# Antibody Fv variants against a bacterial DUF4926 domain-containing protein

Target, a bacterial DUF4926 domain-containing protein: MMCELDRVVLVRDLPEHGLEAGDVGTVVHVYGEGEGYEVEFVGGEGETVAVITLGPEDIRPMRF

Starting Fv, with heavy (HC) and light (LC) chains each numbered sequentially: VH: QVQLVQSGAEVKKPGASVKVSCKASGYTFSKYATHWVRQAPGQGLEWMGYIDLRYDELKYNEKFRGKATMTSDTSASTAYMELSSLRSDDTAVYYCARHNIGTDAMDYWGQGTTVTVSS VL: DIVMTQSPSTLSASVGDRVTITCKASQDIDDALAWYQQKPGKAPKLLISDADTLQSGVPSRFSGSGSGTEFTLTISSLQPDDFATYFCQQSEGLPLTFGQGTKLEIK

Predicted starting complex, target first:
Amino acid sequence: MMCELDRVVLVRDLPEHGLEAGDVGTVVHVYGEGEGYEVEFVGGEGETVAVITLGPEDIRPMRF
Amino acid sequence: QVQLVQSGAEVKKPGASVKVSCKASGYTFSKYATHWVRQAPGQGLEWMGYIDLRYDELKYNEKFRGKATMTSDTSASTAYMELSSLRSDDTAVYYCARHNIGTDAMDYWGQGTTVTVSS
Amino acid sequence: DIVMTQSPSTLSASVGDRVTITCKASQDIDDALAWYQQKPGKAPKLLISDADTLQSGVPSRFSGSGSGTEFTLTISSLQPDDFATYFCQQSEGLPLTFGQGTKLEIK
């Protein structure tokens, strides 16, 4: 289970948002017992690119 | 097609320095960390560290801190590793490798650069 | 550091054999394990990631299994192209570490 403020890695492409597998986001909210996550992705200048509701199968913890 | 091409073999004397380059193509270089791995003659693989440009992140295996300096040049899509104060036991093949973001495995490797340190 | 121990160090086998190589981690690494193949004078080649996920372009006779501390690489029917050295590598934590390698030789 990932927690709020954890860094996470997208494991599949999200072309509708211009995001790819490997893009790093931050969990900003956890739904339920980890059934879903609100994840913020930022651009190179710190601007919010997207905030997306993702399932646990869509992301993984940034291990290191 | 993803490709990492490293600079050519080097023969150095003890006390010298060497800088190995690793030019990437076929992917957005700045979106991937680049690892460095060494392999001494007849030996296994030893992770040296990585550089991740998106976060200005540098991580070294502590064994190589002070020996290796990793840098990169986004405009040239090239990672570099400099080895200082070379000793004969620095003789090895040095590989760069791309970090597979989805799995944290190293999915594409350079061909290796042989550094030989002898007097 | 997480120590990765492979067994056997050397394995002699014939074309057509089923071979299994084992990798043990000194602590729980979940499924954060990769297998690489290396032929003399060449860079390592990724075969398997996340313990059991076959890399694109890798023949299906290769498979991986395991989680936690014990992992296996299996070649179901050994081919001449498979004689090489195999390394496991953990990515659960830094420093990243490799097993010492298993040399697969023709009998």
């Amino acid at each position: 289970m990932m927690c709020e403020l954890d860094r996470v890695v997208l494991v599949r492409d999200l072309p509708e948002h211009g995001l790819e597998a490997g893009d790093v986001g931050t969990v900003v909210h956890v739904y339920g017992e980890g059934e879903g996550y609100e994840v913020e992705f930022v651009g190179g200048e710190g601007e919010t690119v997207a905030v997306i509701t993702l399932g646990p199968e869509d992301i993984r913890p940034m291990r290191f | 097609q993803v490709q990492l091409v490293q600079s050519g073999a080097e023969v150095k004397k003890p006390g010298a320095s060497v800088k190995v380059s690793c030019k990437a193509s076929g992917y957005t270089f700045s979106k991937y960390a680049t690892h460095w791995v060494r392999q001494a003659p007849g030996q296994g693989l030893e992770w040296m560290g990585y550089i991740d440009l998106r976060y200005d992140e540098l991580k070294y295996n502590e064994k190589f801190r002070g020996k290796a300096t990793m840098t990169s040049d986004t405009s040239a899509s090239t990672a570099y590793m400099e080895l200082s104060s070379l000793r004969s036991d620095d003789t090895a093949v040095y590989y760069c490798a791309r970090h597979n973001i989805g799995t944290d495995a190293m999915d594409y490797w350079g061909q290796g650069t042989t550094v030989t340190v002898s007097s | 550091d997480i120590v990765m121990t492979q067994s056997p160090s050397t394995l002699s086998a014939s074309v057509g054999d089923r071979v299994t190589i084992t990798c043990k981690a000194s602590q729980d690494i979940d499924d954060a394990l990769a297998w690489y193949q290396q032929k003399p004078g060449k860079a390592p080649k990724l075969l398997i990631s996340d313990a059991d996920t076959l890399q694109s372009g890798v023949p299906s006779r290769f498979s991986g299994s395991g989680s936690g501390t014990e992992f296996t690489l299996t070649i179901s029917s050994l081919q001449p192209d498979d004689f090489a050295t195999y390394f496991c590598q953990q990515s659960e934590g830094l420093p990243l570490t490799f097993g010492q390698g298993t040399k697969l030789e023709i009998k």

All structures and outcomes here are computed predictions, untested by experiment.

## Trial 1: HC Y50F and Y55D

Binding after HC Y50F and Y55D was predicted to be weaker than for the starting design, which remained the current lead. These CDR-H2 tyrosines had rested against target Phe64 and Val24, respectively. The variant could not be placed reliably, so its contacts were unknown. Removing a hydroxyl at 50, or replacing a ring with a short acid beside a hydrophobic valine, may have been costly.

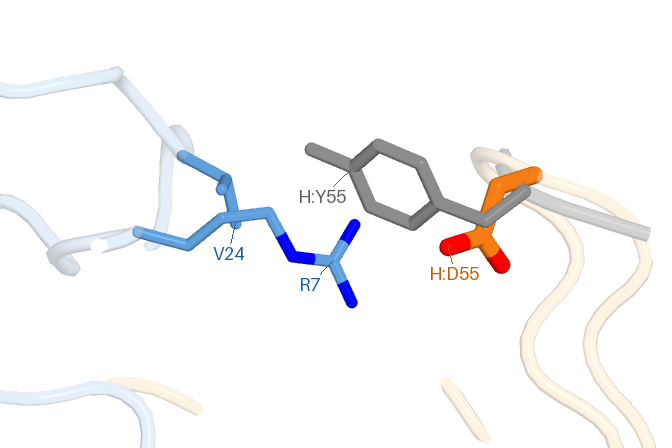
HC Y55D overlaid on the earlier pose, with the old side chain gray, the new one orange, and target Arg7 and Val24 blue. In every panel, a dashed line is a polar contact in that particular model; the text counts only contacts that most of the models share.

## Trial 2: HC E57W and LC S91K

Given HC E57W and LC S91K, the binder was expected to bind the target worse. HC Glu57 in CDR-H2 had only grazed target Arg7, while LC Ser91 in CDR-L3 lay against target Phe64. No dependable pose emerged. Both replacements were larger, so crowding was plausible, but their effects could not be separated.

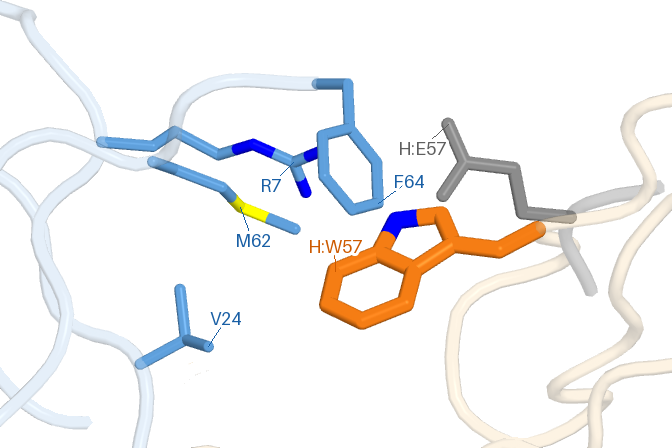
HC E57W overlaid on the earlier pose, with target Arg7, Val24, Met62 and Phe64.

## Trial 3: HC R54Q

HC R54Q: predicted binding deteriorated versus the current lead. Arg54 in CDR-H2 had hydrogen-bonded to the backbone of target Gly22. Glutamine can also donate hydrogen bonds, but it is shorter and neutral. The variant's pose was uncertain, though losing positive charge near target Asp23 offered a possible explanation.

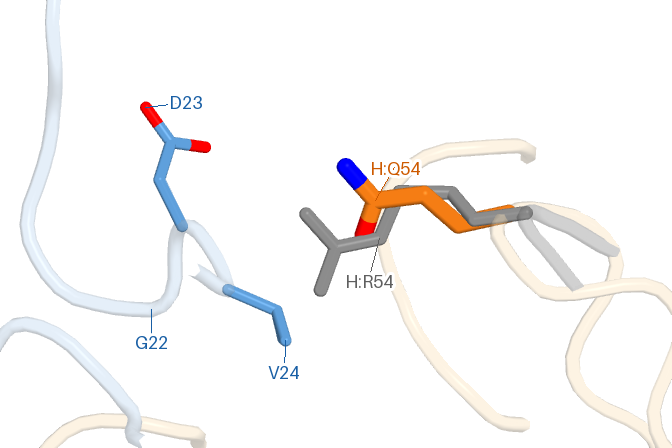
HC R54Q overlaid on the earlier pose, with target Gly22, Asp23 and Val24.

## Trial 4: HC Y50W and LC A32D

Binding after HC Y50W and LC A32D was computed to be far weaker. HC Tyr50 had contacted target Phe64, and LC Ala32 in CDR-L1 had sat against target Arg63. An acid beside arginine might pair with it, but no trustworthy pose was available to show this. The larger ring or a partly buried carboxylate may have fitted poorly.

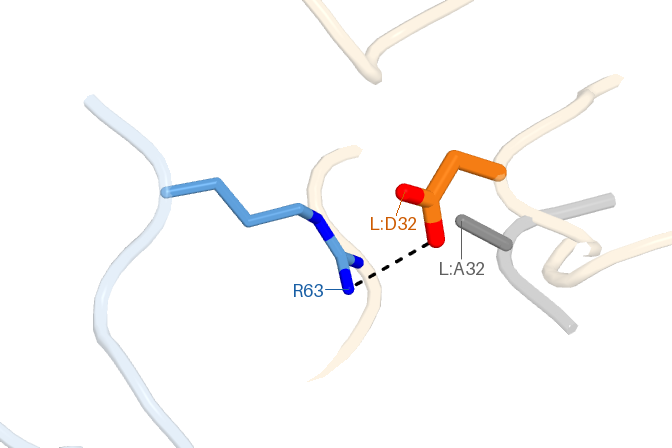
LC A32D with target Arg63.

## Trial 5: HC R54S

With HC R54S, the binder was expected to bind worse. Its new contacts could not be established, but serine was probably too short to keep arginine's hydrogen bond to target Gly22. Like glutamine, it also removed the charge, suggesting that polarity alone was insufficient here.

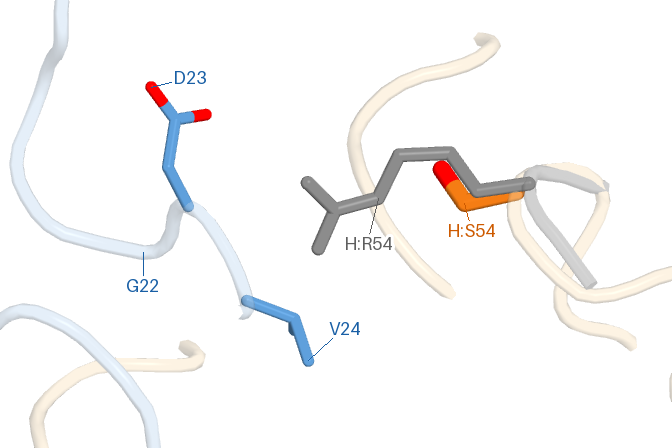
HC R54S overlaid on the earlier pose, with target Gly22, Asp23 and Val24.

## Trial 6: HC G102V

HC G102V: predicted binding improved, and this variant became the current lead. Gly102 in CDR-H3 had offered a backbone hydrogen bond to target Arg60. Valine kept that bond and added packing against target Val11 and Ala21. The gain probably came from covering a small hydrophobic patch that glycine, lacking a side chain, could not reach.

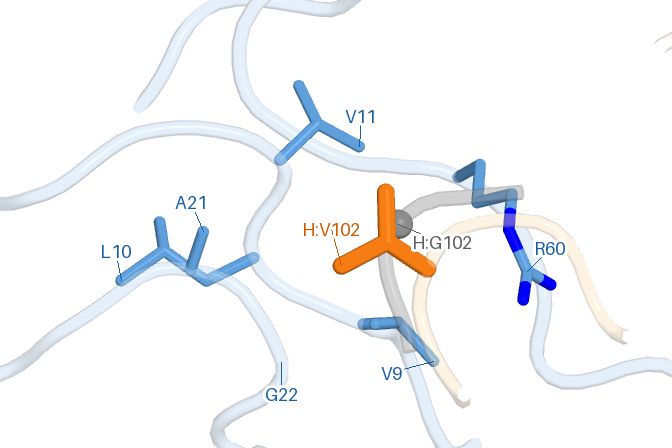
HC G102V with target Val9, Leu10, Val11, Ala21, Gly22 and Arg60.

## Trial 7: HC Y50W and H99I

Modelled binding after HC Y50W and H99I was weaker than for the current lead. Trp50 and Ile99, the latter in CDR-H3, both still touched target Phe64. However, Tyr50's hydrogen bond to the Phe64 backbone disappeared, as did a salt bridge between HC Arg54 and target Asp23. Hydrophobic contact apparently did not make up for these polar losses, though neither change could be blamed alone.

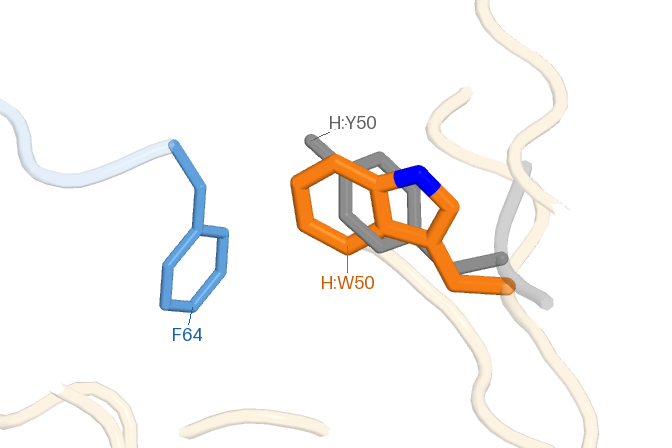
HC Y50W with target Phe64.

## Trial 8: HC I101E and LC L94I

Given HC I101E and LC L94I, the binder was expected to bind about as well, and neither change was kept. In CDR-H3, Glu101 retained isoleucine's contact with target Gly22 and its backbone bond to Arg60, but exchanged Val9 for Val24. In CDR-L3, Ile94 met target Phe64 as leucine had.

Elsewhere, HC Ser30 reached target Gly44 and HC Lys31 paired with target Asp23. HC Arg54 traded its Asp23 salt bridge for contact with Val24, and HC Thr103 lost its backbone bond to target Arg63. Gains and losses may have cancelled.

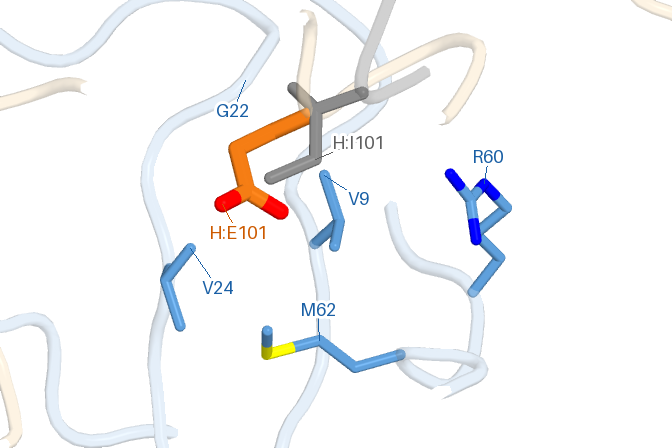
HC I101E with target Val9, Gly22, Val24, Arg60 and Met62.

## Trial 9: HC R54K

HC R54K: predicted binding held roughly steady, and the current lead kept arginine. Lysine only brushed target Asp23, where arginine had formed a salt bridge, and HC Thr103 lost its backbone bond to target Arg63. These losses did not explain the even outcome. Set beside the earlier glutamine and serine variants, it suggested that a long, positive side chain mattered more than an exact contact.

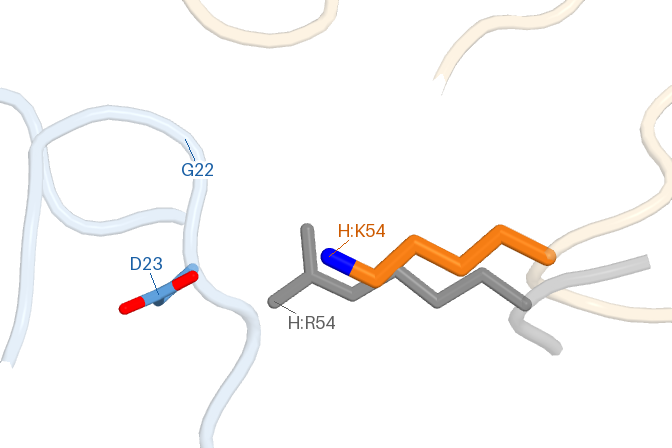
HC R54K with target Gly22 and Asp23.

## Trial 10: LC A32R

Binding after LC A32R was predicted to be weaker. Where alanine had nestled against target Arg63, arginine brought positive charge close to both Arg60 and Arg63. LC Asp31 lost its salt bridge to Arg63, and the hydrogen bonds from HC Tyr50 to target Phe64 and HC Thr103 to Arg63 also went. Repulsion and bulk probably unsettled this region.

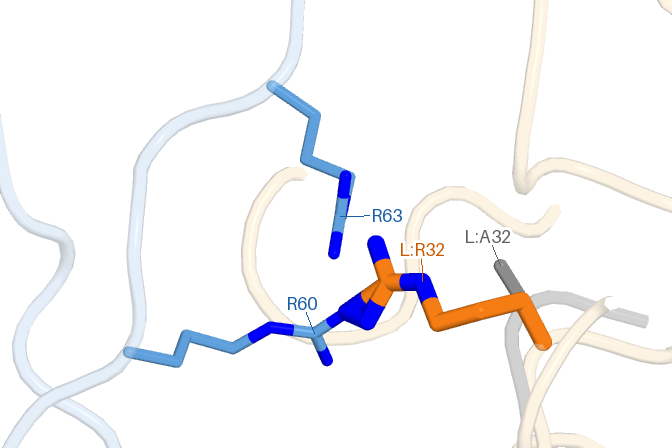
LC A32R with target Arg60 and Arg63.

## Trial 11: HC Y50V and Y55E

With HC Y50V and Y55E, the binder was expected to bind worse. Val50 still touched target Phe64 but lacked the hydroxyl to bond with its backbone. Glu55 gave up tyrosine's packing and hydrogen bond at target Val24 for a salt bridge to Arg7 and contact with Met62.

HC His35 gained contact with target Phe64, and LC Asp50 and Glu92 paired with target Arg60 and Arg63, respectively. Meanwhile, HC Ile101 and Thr103 lost their backbone bonds to those arginines, and HC Arg54 lost its bridge to target Asp23. The new charge pairs seemingly could not compensate.

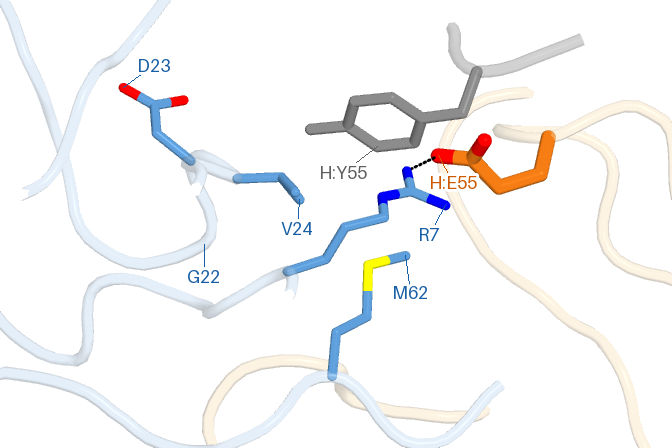
HC Y55E with target Arg7, Gly22, Asp23, Val24 and Met62.

## Trial 12: HC Y55R and T103I

HC Y55R and T103I: computed binding improved over the current lead, and both were carried forward. Arg55 left target Val24 to lie against Met62 and hydrogen-bond to the Phe64 backbone, despite the like charge of nearby Arg7. In CDR-H3, Ile103 lost threonine's backbone bond to target Arg63 and only skimmed Arg60.

HC Arg54 gained a bond to the target Gly22 backbone. HC Ile101 reached target Met62 but lost its backbone bond to Arg60, while HC Asp104 shifted its packing from target Phe64 to Arg60. Arg55's long reach may have helped, but neither change was tested alone.

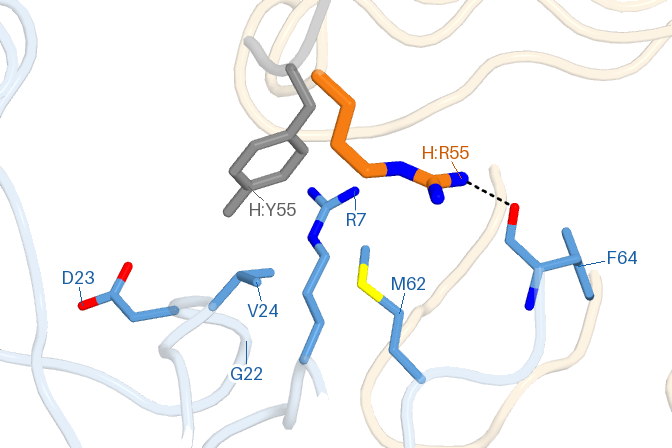
HC Y55R with target Arg7, Gly22, Asp23, Val24, Met62 and Phe64.

## Trial 13: HC D104N and LC E92W

Binding after HC D104N and LC E92W was predicted to be stronger, making this the current lead. In CDR-H3, Asp104's salt bridges to target Arg60 and Arg63 gave way to glancing contacts with those residues and Phe64. In CDR-L3, Trp92 lay against Arg63 where glutamate had paired with it, and LC Ala32 lost its Arg63 contact. New salt bridges from HC Arg54 to target Glu20 and LC Asp30 to Arg63 may have offset the losses.

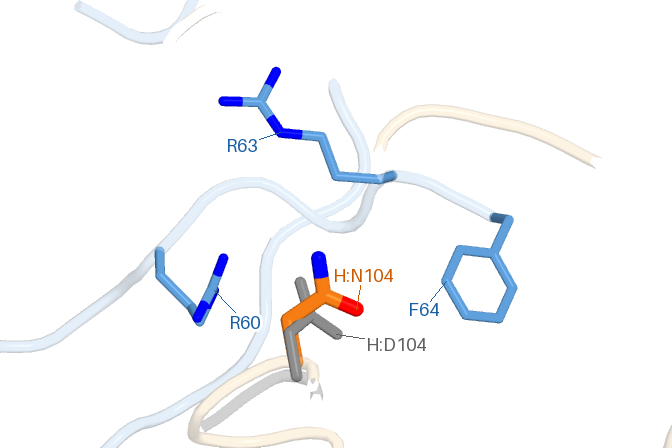
HC D104N with target Arg60, Arg63 and Phe64.

## Trial 14: LC W92E

Given LC W92E, the binder was expected to bind much the same, so tryptophan stayed. Glutamate replaced ring packing with a salt bridge to target Arg63, and LC Asp30 and Ala32 also settled against that residue. This reversal pointed to HC D104N as the main source of the previous gain. The contacts did not show why, though a neutral amide may be easier to bury than a carboxylate.

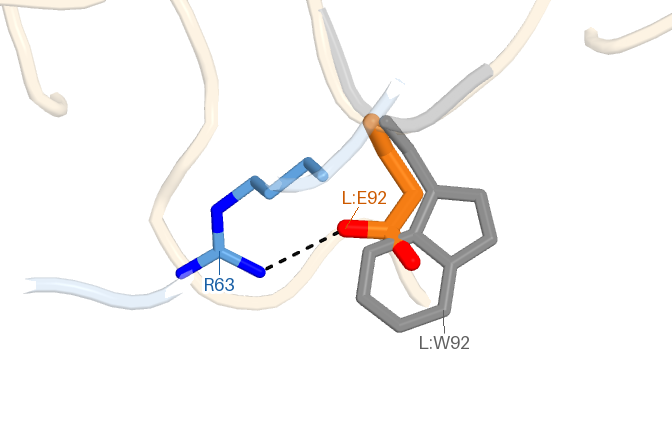
LC W92E with target Arg63.

## Trial 15: HC R54K and H99Y

HC R54K and H99Y: predicted binding deteriorated versus the current lead. Lys54 kept the salt bridge to target Asp23 but lost arginine's bridge to Glu20, its bond to Gly22 and its packing. Tyr99 touched target Phe64 as histidine had, while HC Ile103 lost a backbone bond to target Arg60. Since lysine had been tolerated earlier, either the bulkier Tyr99 or arginine's expanded role could have explained the decline.

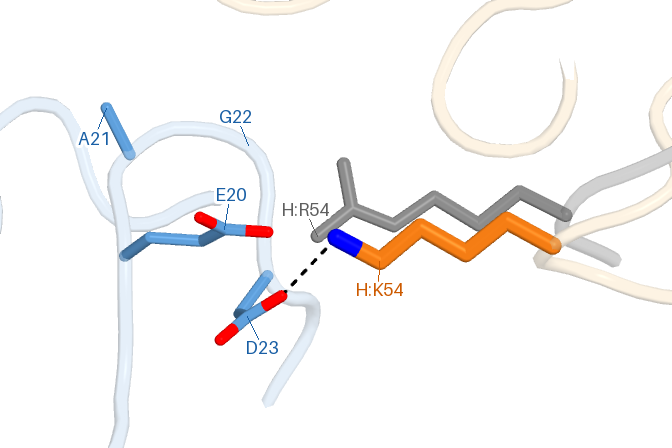
HC R54K with target Glu20, Ala21, Gly22 and Asp23.

## Final design and what the predictions favored

The best design came from trial 13 and was predicted to bind far better than the start. It carried HC Y55R, G102V, T103I and D104N, plus LC E92W.

Final sequence: VH: QVQLVQSGAEVKKPGASVKVSCKASGYTFSKYATHWVRQAPGQGLEWMGYIDLRRDELKYNEKFRGKATMTSDTSASTAYMELSSLRSDDTAVYYCARHNIVINAMDYWGQGTTVTVSS VL: DIVMTQSPSTLSASVGDRVTITCKASQDIDDALAWYQQKPGKAPKLLISDADTLQSGVPSRFSGSGSGTEFTLTISSLQPDDFATYFCQQSWGLPLTFGQGTKLEIK

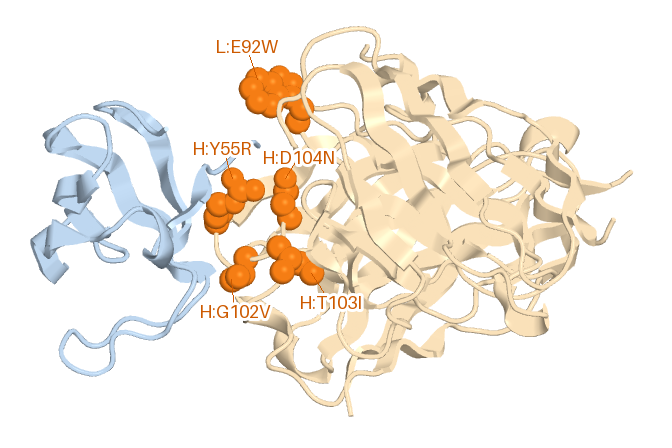
The final complex, with the target pale blue, the binder pale orange and side chains that differ from the start as orange spheres.

The predictions favored a compact hydrophobic residue at HC 102 against target Val11 and Ala21, with CDR-H3 backbone bonds to Arg60. HC Ile101 covered target Val9 and Gly22, although glutamate was tolerated in a paired change. The target's acidic Glu20 and Asp23 suited long, positive side chains, supplied by HC Lys31 and Arg54.

Target Phe64 was best surrounded by HC Tyr50 and His99 and LC Leu94 and Leu96, with its backbone bonded by Tyr50 and by HC Arg55, which was favored together with Ile103. Target Arg60 and Arg63 suited aspartates at LC 30, 31 and 50, yet neutral asparagine appeared preferable at HC 104, and LC 92 accepted tryptophan or glutamate.

The predictions argued against shorter, neutral residues at HC 54 and arginine at LC 32. Less certainly, because these came only in paired changes, they disfavored replacing HC Tyr50 or His99, placing acids at HC 55 or LC 32, and enlarging HC 57 and LC 91.